# Mutating a nanobody against glycine cleavage system H protein

The target is bacterial glycine cleavage system H protein: MRPDDYKYSESHEWIKYNEKKKEATVGITDYAVKQLADLVHIDLPKVGDNIEQGAPFGEIESVKTVADLVSPLTGKIIEVNKEVGGDLDTLKEEPFEDGWLIKIKPSDPAELESLMTKKEYEEFLEASEEDKEDKDDKKDEDVDEDDFV

The starting nanobody, numbered sequentially rather than by an antibody scheme: QVQLVESGGGLVQAGGSLRLSCAVSGRTSRIYAMGWFRQAPGKEREFVAGIYSYRGTAYVADSAKGRFTISRDNAKNSVYLQMDSLKPEDTALYYCAATLDVGFFSMKDEDEYDYWGQGTQVTVSS

Predicted complex (target, then binder):
Amino acid sequence: MRPDDYKYSESHEWIKYNEKKKEATVGITDYAVKQLADLVHIDLPKVGDNIEQGAPFGEIESVKTVADLVSPLTGKIIEVNKEVGGDLDTLKEEPFEDGWLIKIKPSDPAELESLMTKKEYEEFLEASEEDKEDKDDKKDEDVDEDDFV
Amino acid sequence: QVQLVESGGGLVQAGGSLRLSCAVSGRTSRIYAMGWFRQAPGKEREFVAGIYSYRGTAYVADSAKGRFTISRDNAKNSVYLQMDSLKPEDTALYYCAATLDVGFFSMKDEDEYDYWGQGTQVTVSS
Repeated sequence: MRPDDYKYSESHEWIKYNEKKKEATVGITDYAVKQLADLVHIDLPKVGDNIEQGAPFGEIESVKTVADLVSPLTGKIIEVNKEVGGDLDTLKEEPFEDGWLIKIKPSDPAELESLMTKKEYEEFLEASEEDKEDKDDKKDEDVDEDDFV
Repeated sequence: QVQLVESGGGLVQAGGSLRLSCAVSGRTSRIYAMGWFRQAPGKEREFVAGIYSYRGTAYVADSAKGRFTISRDNAKNSVYLQMDSLKPEDTALYYCAATLDVGFFSMKDEDEYDYWGQGTQVTVSS
């Protein structure tokens, strides 16, 4: 279940912001995990690297695809999850907890306002899932709801 | 089905500015992301900038960082590439591209984009 207090990005990263430390933890959502299927490799940045909102911070590879891991915030990498590279099953099983990927010290915390709440992300996915799963019945004739009910 | 039409190219002196436009028509509500690519003569096509449609998160390639800005105007169904501090090395045919498939992808990979415009020429003189 997606945590209520996290933020979410269009590129399917989640963000847990710690207000006391002014630090953000970042990982990929359950939606992203589902898209990847069998994971093969993950390439993560180094502590001390600078990153920008919207830029790739790493890559993840499955048997079927390679995708960018996109930073939701501008800042500096202060921690990288060293365990996840050796245990990709943790990423699949616990994407919101032990499957975290990086921690960032944000340089522009106002960027958090550009990210989605859980509700906004779920609405975004709902609209997108309708389009994606409406593959063969693209004749959006007049009853798009028949494909969902 | 979407259609993309680029405009705004032309001849400009080094140090100058141009604004490229990409007009989008068709099923525009289904667009997940858009990108600008460019191809100089004898070179492979390369990523310049991209933008997600829902919240407008943008990314600009290193070669154009600090000089180019990508933006969108959903009311006009248009995406723009503002190009400042142009260099002769920016001379290329510039393409706008779109993908409709929400998913986990690489924005810089031209193979992720299903729809392409015909391109607009940018020529930067010394």

All structures and binding effects here are computed, not measured, so they may be mistaken.

## Mutant 1

If Arg30 to Ser and Lys108 to Arg are introduced into the starting binder, binding is predicted to improve. In CDR1, Ser30 gives up a salt bridge to target Asp131. In CDR3, Lys108 only grazes target Pro56, whereas Arg108 rests against it and pairs its broad, charged tip with target Glu59 and Asp68. Either mutation could be responsible, and both carry forward in the reference, the best design so far.

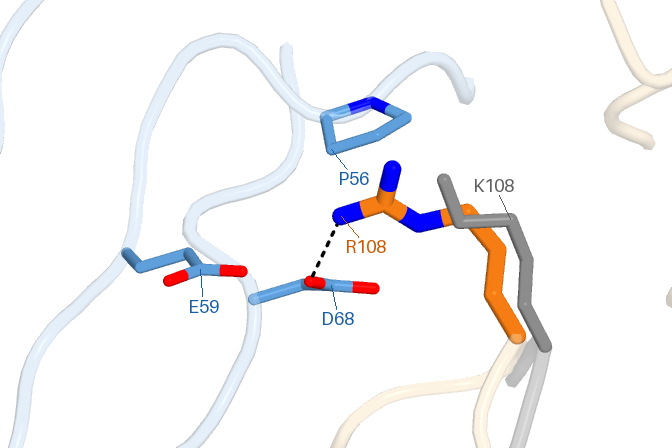
Lys108 to Arg, with the old side chain gray, the new one orange, and target Pro56, Glu59 and Asp68 blue. The close-ups each come from a single predicted structure, whose polar contacts are dashed; the description keeps to bonds found in a majority of the models.

## Mutant 2

When Ser106 to Ala is applied in CDR3, predicted binding stays about the same. Removing the hydroxyl removes a hydrogen bond to target Asp68, so that bond seems to contribute little. The reference keeps serine.

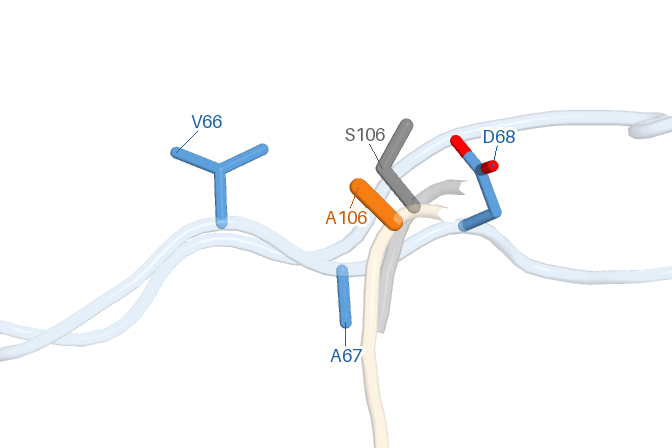
Ser106 to Ala beside target Val66, Ala67 and Asp68.

## Mutant 3

Carrying Tyr52 to Trp and Thr57 to Met in CDR2, the binder is predicted to bind better than the reference. The larger Trp52 ring keeps contact with target Glu10 and Ser11 and also reaches Val70. Met57 trades threonine's side-chain hydrogen bond to target Glu10 for packing against Glu10, Gln53 and Gly54. The combined extra coverage probably explains the gain, even though binder Arg108 loses its salt bridge to target Glu59. Both mutations join the reference.

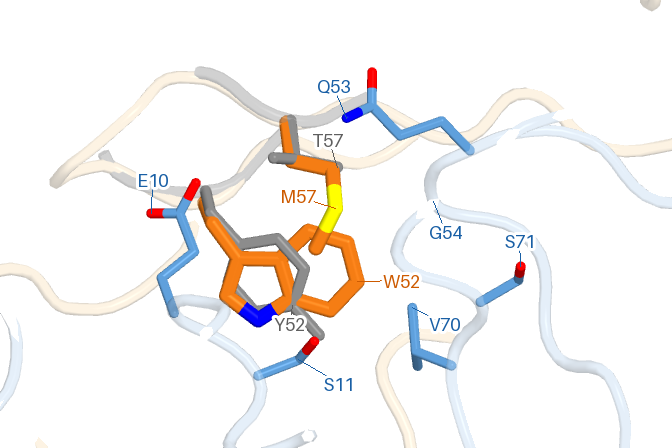
Tyr52 to Trp and Thr57 to Met among target Glu10, Ser11, Gln53, Gly54 and Val70.

## Mutant 4

As a result of Tyr32 to Arg in CDR1 and Arg55 to Lys in CDR2, predicted affinity drops sharply. Tyr32 hydrogen-bonds to the target's Glu10 backbone, while Arg32 bonds instead to target Ala127, Ser128 and Asp131. Lys55 keeps the salt bridge to target Glu120 but loses packing on Glu10 and a bond to the Ser114 backbone. Binder Met57 also lets go of Glu10, so the new polar contacts apparently cannot repay a looser hold on that loop.

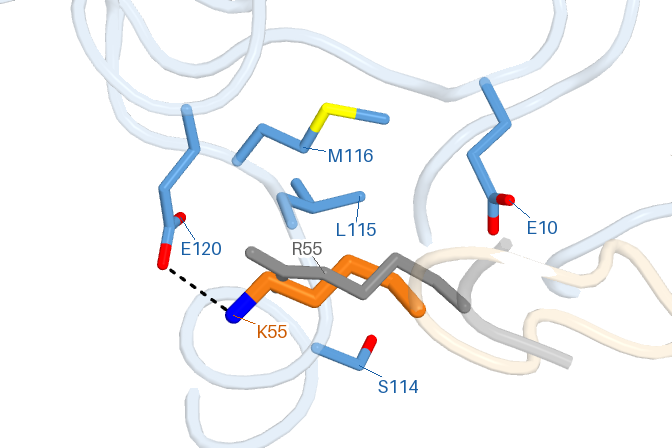
Arg55 to Lys near target Glu10, Ser114, Met116 and Glu120.

## Mutant 5

Against the target, the form with Tyr32 to Val and Ser106 to Asn is predicted to perform far worse than the reference. Valine seems too short to replace tyrosine against target Glu10 and Phe124. Asn106 loses the bonds that serine makes in the current reference to the backbone of target Val66 and Asp68, and binder Phe105 loses its backbone pairing with Asp68. The damage could come from either site.

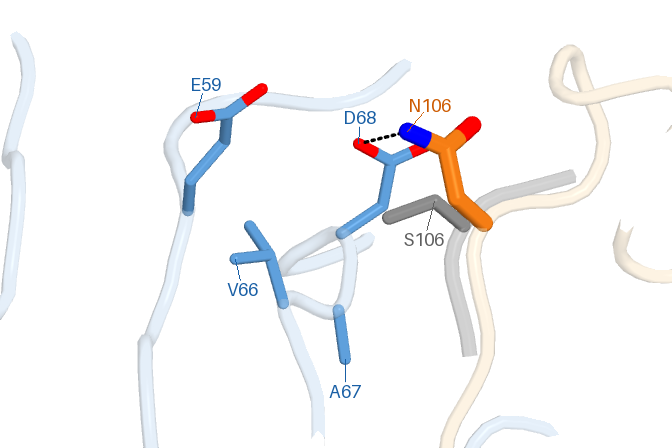
Ser106 to Asn alongside target Val66, Ala67 and Asp68.

## Mutant 6

If Leu100 to Phe and Val102 to Gly are introduced into CDR3, binding is expected to stay about the same. Position 100 hardly engages the target with either side chain. Gly102 gives up valine's packing on target Phe124 and Ser128, and its backbone hydrogen bond switches from target Tyr31 to His12. Both positions look tolerant, though opposing effects could be cancelling. Neither mutation is kept.

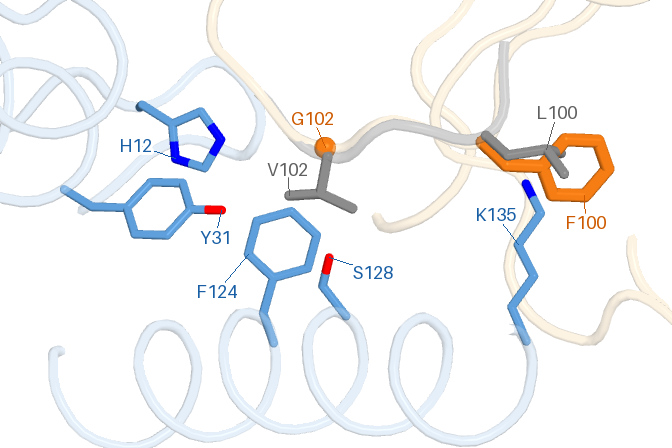
Leu100 to Phe and Val102 to Gly with target His12, Tyr31, Phe124, Ser128 and Lys135.

## Mutant 7

When Arg55 to His and Val102 to Phe are applied, modelled binding weakens greatly. Histidine, shorter and mostly uncharged, loses the salt bridge to target Glu120 and the packing on Glu10. Phe102 has the same partners as valine. The contacts therefore point to position 55, although a cost from the bulkier Phe102 cannot be excluded.

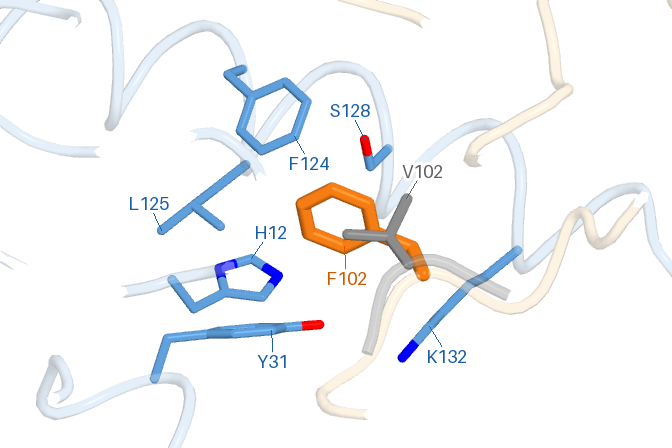
Val102 to Phe near target Tyr31, Phe124 and Ser128.

## Mutant 8

Carrying Tyr32 to Asp and Tyr59 to Arg, the binder is severely impaired in predicted binding. In the reference, Tyr32 contacts target Glu10 and Phe124, and Tyr59 in CDR2 lies across target Gly54, Ala55 and Pro56. The mutant cannot be placed reliably on the target, so there are no new contacts to interpret. Losing both rings and bringing aspartate toward an acidic surface are plausible causes.

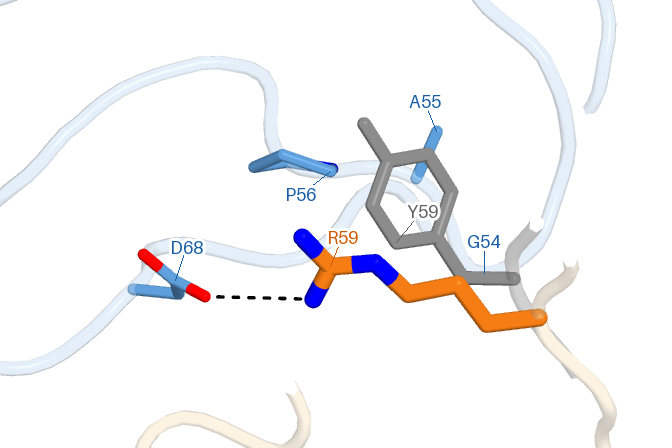
Tyr59 to Arg with target Gly54, Ala55, Pro56 and Asp68.

## Mutant 9

As a result of Tyr32 to Asn and Tyr54 to Phe, computed affinity decreases. Asn32 loses the bond to the target's Glu10 backbone and only brushes Phe124. In CDR2, Phe54 still sits against target Met116 and Phe124 but no longer against Glu10, though its backbone bond survives. Binder Ser106 also loses its bonds to the target backbone. Both mutations reduce contact with Glu10, which may be their shared cost.

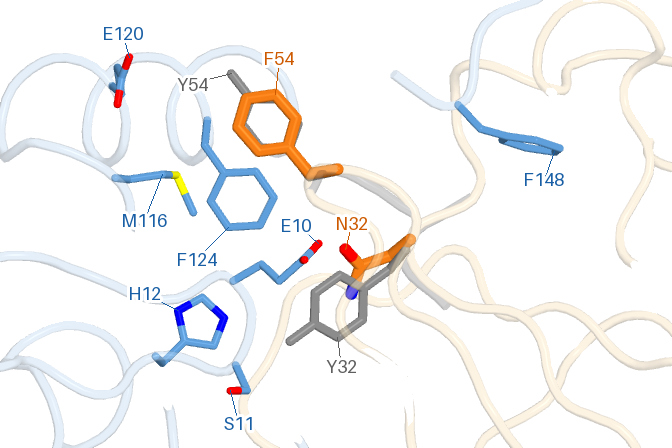
Tyr32 to Asn and Tyr54 to Phe around target Glu10, Met116 and Phe124.

## Mutant 10

Against the target, the Phe104 to Met form is predicted to perform better than the reference. This CDR3 residue occupies a largely hydrophobic pocket lined by target His12, Ile28, Ala32, Leu36, Ile60 and Leu69. Methionine keeps those contacts, drops one with target Ala67 and gains a hydrogen bond from its backbone to target Gln35. Its flexible chain may settle into the pocket more easily than a rigid ring. As the only mutation, Met104 earns the credit and enters the reference.

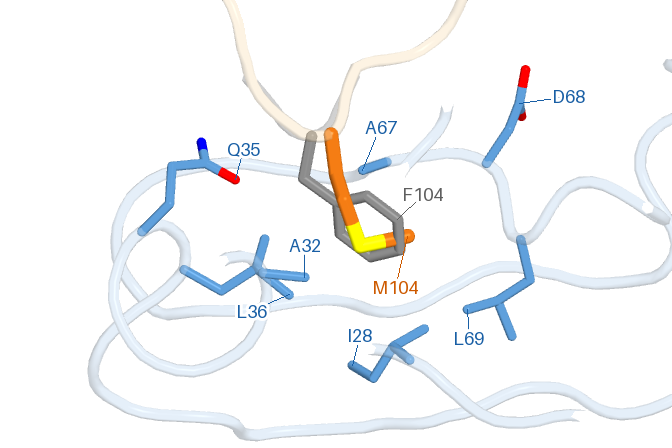
Phe104 to Met among target Ile28, Ala32, Gln35, Leu36 and Leu69.

## Mutant 11

If Trp52 to Met and Arg55 to His are introduced, binding is predicted to weaken. Met52 touches target Glu10 but not Ser11 or Val70, which the broad indole covers. His55 again lacks the salt bridge to target Glu120. Either loss could account for the decline.

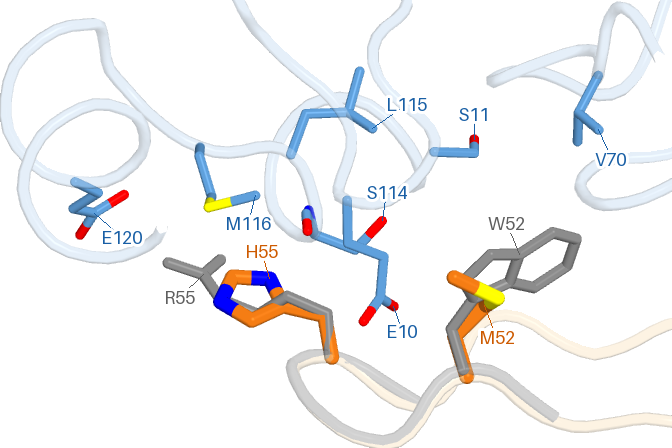
Trp52 to Met and Arg55 to His with target Glu10, Ser11, Val70 and Glu120.

## Mutant 12

When Tyr54 to Arg and Met57 to Trp are applied, the hold on the target is expected to weaken. Arg54 keeps tyrosine's partners. Trp57 reaches further, to target Ser9, Val70, Pro72 and Leu115, but both it and binder Gly56 lose their backbone bonds to target Glu10. Wider packing may be a poor exchange for those bonds, though Arg54 could also contribute.

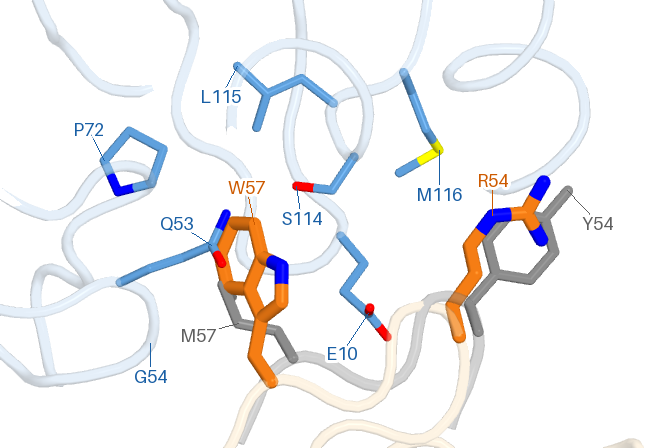
Tyr54 to Arg and Met57 to Trp near target Glu10, Gln53, Pro72, Leu115 and Met116.

## Mutant 13

Carrying Met57 to Ile and Phe105 to Val, the binder falls far below the reference in predicted binding. Ile57 retains only target Gln53, and the backbone bonds from binder positions 56 and 57 to target Glu10 vanish again. Val105 in CDR3 preserves the backbone pairing with target Asp68 and adds contact with Ala67. Branching close to the backbone at 57 is thus the likelier problem, but it is not tested alone.

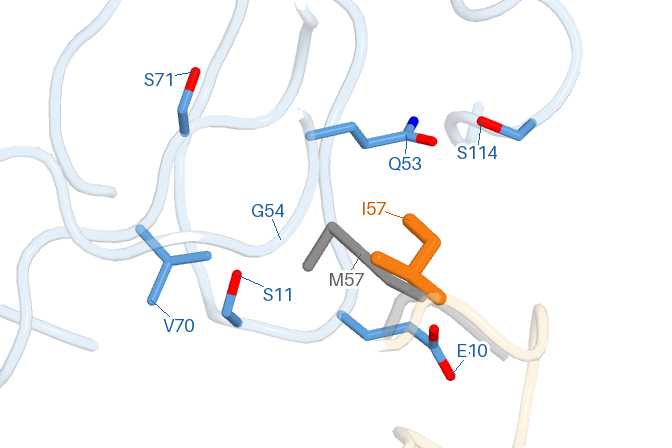
Met57 to Ile beside target Glu10, Gln53 and Gly54.

## Mutant 14

As a result of Arg55 to Tyr and Tyr59 to Glu, modelled affinity falls steeply. Tyr55 loses arginine's whole network with target Glu10, Ser114, Met116 and Glu120, and merely skims Leu115. Glu59 leaves the target's Gly54 to Pro56 loop and sits near target Asp68, where the like charges probably repel. The salt bridge from binder framework Lys65 to target Glu52 goes too.

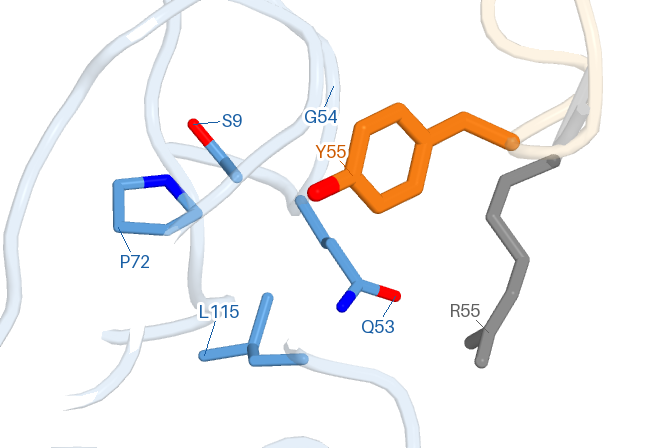
Arg55 to Tyr, with the old binder overlaid on the new pose, near target Ser9, Gln53, Pro72 and Leu115.

## Mutant 15

Against the target, the form with Tyr32 to Thr and Phe105 to Pro is predicted to do much worse than the reference. Thr32 loses the hydrogen bond to target Glu10 and the packing on Phe124. Pro105 keeps the backbone bond to target Asp68 and gains contact with Thr65 and Ala67, so suspicion falls mainly on the missing tyrosine.

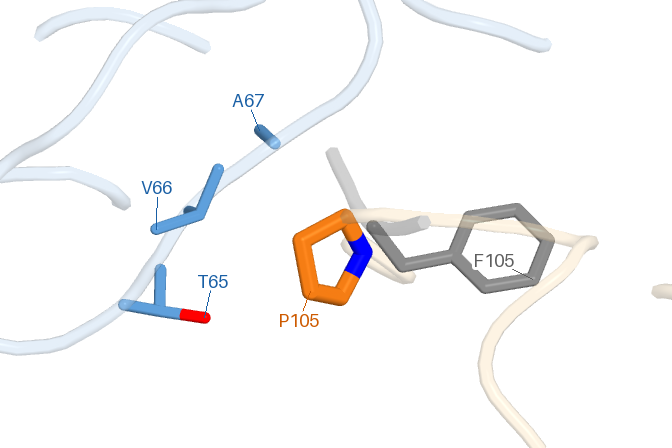
Phe105 to Pro alongside target Thr65, Val66 and Ala67.

## Mutant 16

If Arg108 to His is introduced, predicted binding holds about level. Histidine replaces the salt bridge to target Asp68 with a hydrogen bond and loses contact with Pro56, while binder Tyr32 gains a bond to target His12. A full positive charge at 108 appears unnecessary. The reference keeps arginine.

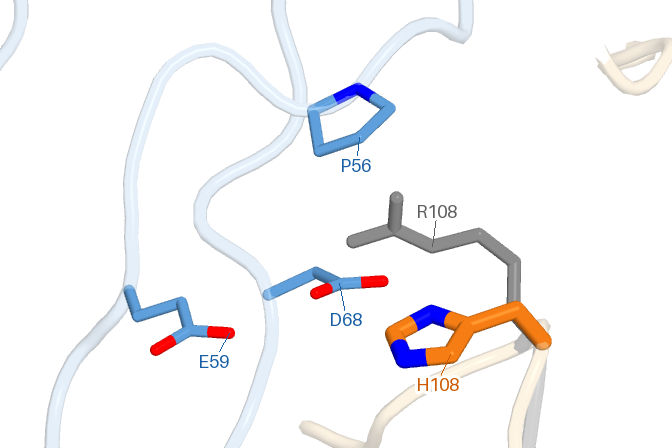
Arg108 to His facing target Pro56, Glu59 and Asp68.

## What this target wants from a binder

The best design is mutant 10, which combines Arg30 to Ser, Tyr52 to Trp, Thr57 to Met, Phe104 to Met and Lys108 to Arg. It is predicted to bind far better than the start, and its interface is modelled with confidence.

Its sequence: QVQLVESGGGLVQAGGSLRLSCAVSGRTSSIYAMGWFRQAPGKEREFVAGIWSYRGMAYVADSAKGRFTISRDNAKNSVYLQMDSLKPEDTALYYCAATLDVGMFSMRDEDEYDYWGQGTQVTVSS

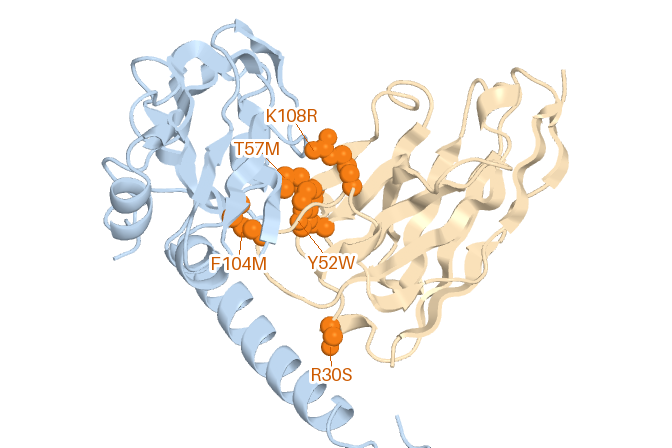
The final complex, with the target pale blue, the binder pale orange and the mutated side chains as orange spheres.

The predictions favor a CDR2 that holds target Glu10 through the backbone of binder residues 54 to 57. Around it they favor a broad aromatic at 52, tyrosines at 54 and 59, arginine at 55 to reach target Glu120, and flexible, unbranched methionine at 57. Binder Tyr32 links target Glu10 and Phe124, and every mutant replacing it fares worse. These preferences are all inferred from paired mutations.

In CDR3, the clearest predicted preference is for methionine over phenylalanine at 104, in the target's hydrophobic pocket. Binder positions 100, 102, 106 and 108 each tolerate at least one substitution, with either arginine or histidine at 108 serving target Asp68.

The predictions argue against replacing binder Tyr32 or Arg55, putting bulky or branched residues at 57, and placing acidic side chains near the target's carboxylates. Above all, they disfavor gaining contacts elsewhere at the price of the binder's backbone bonds to target Glu10.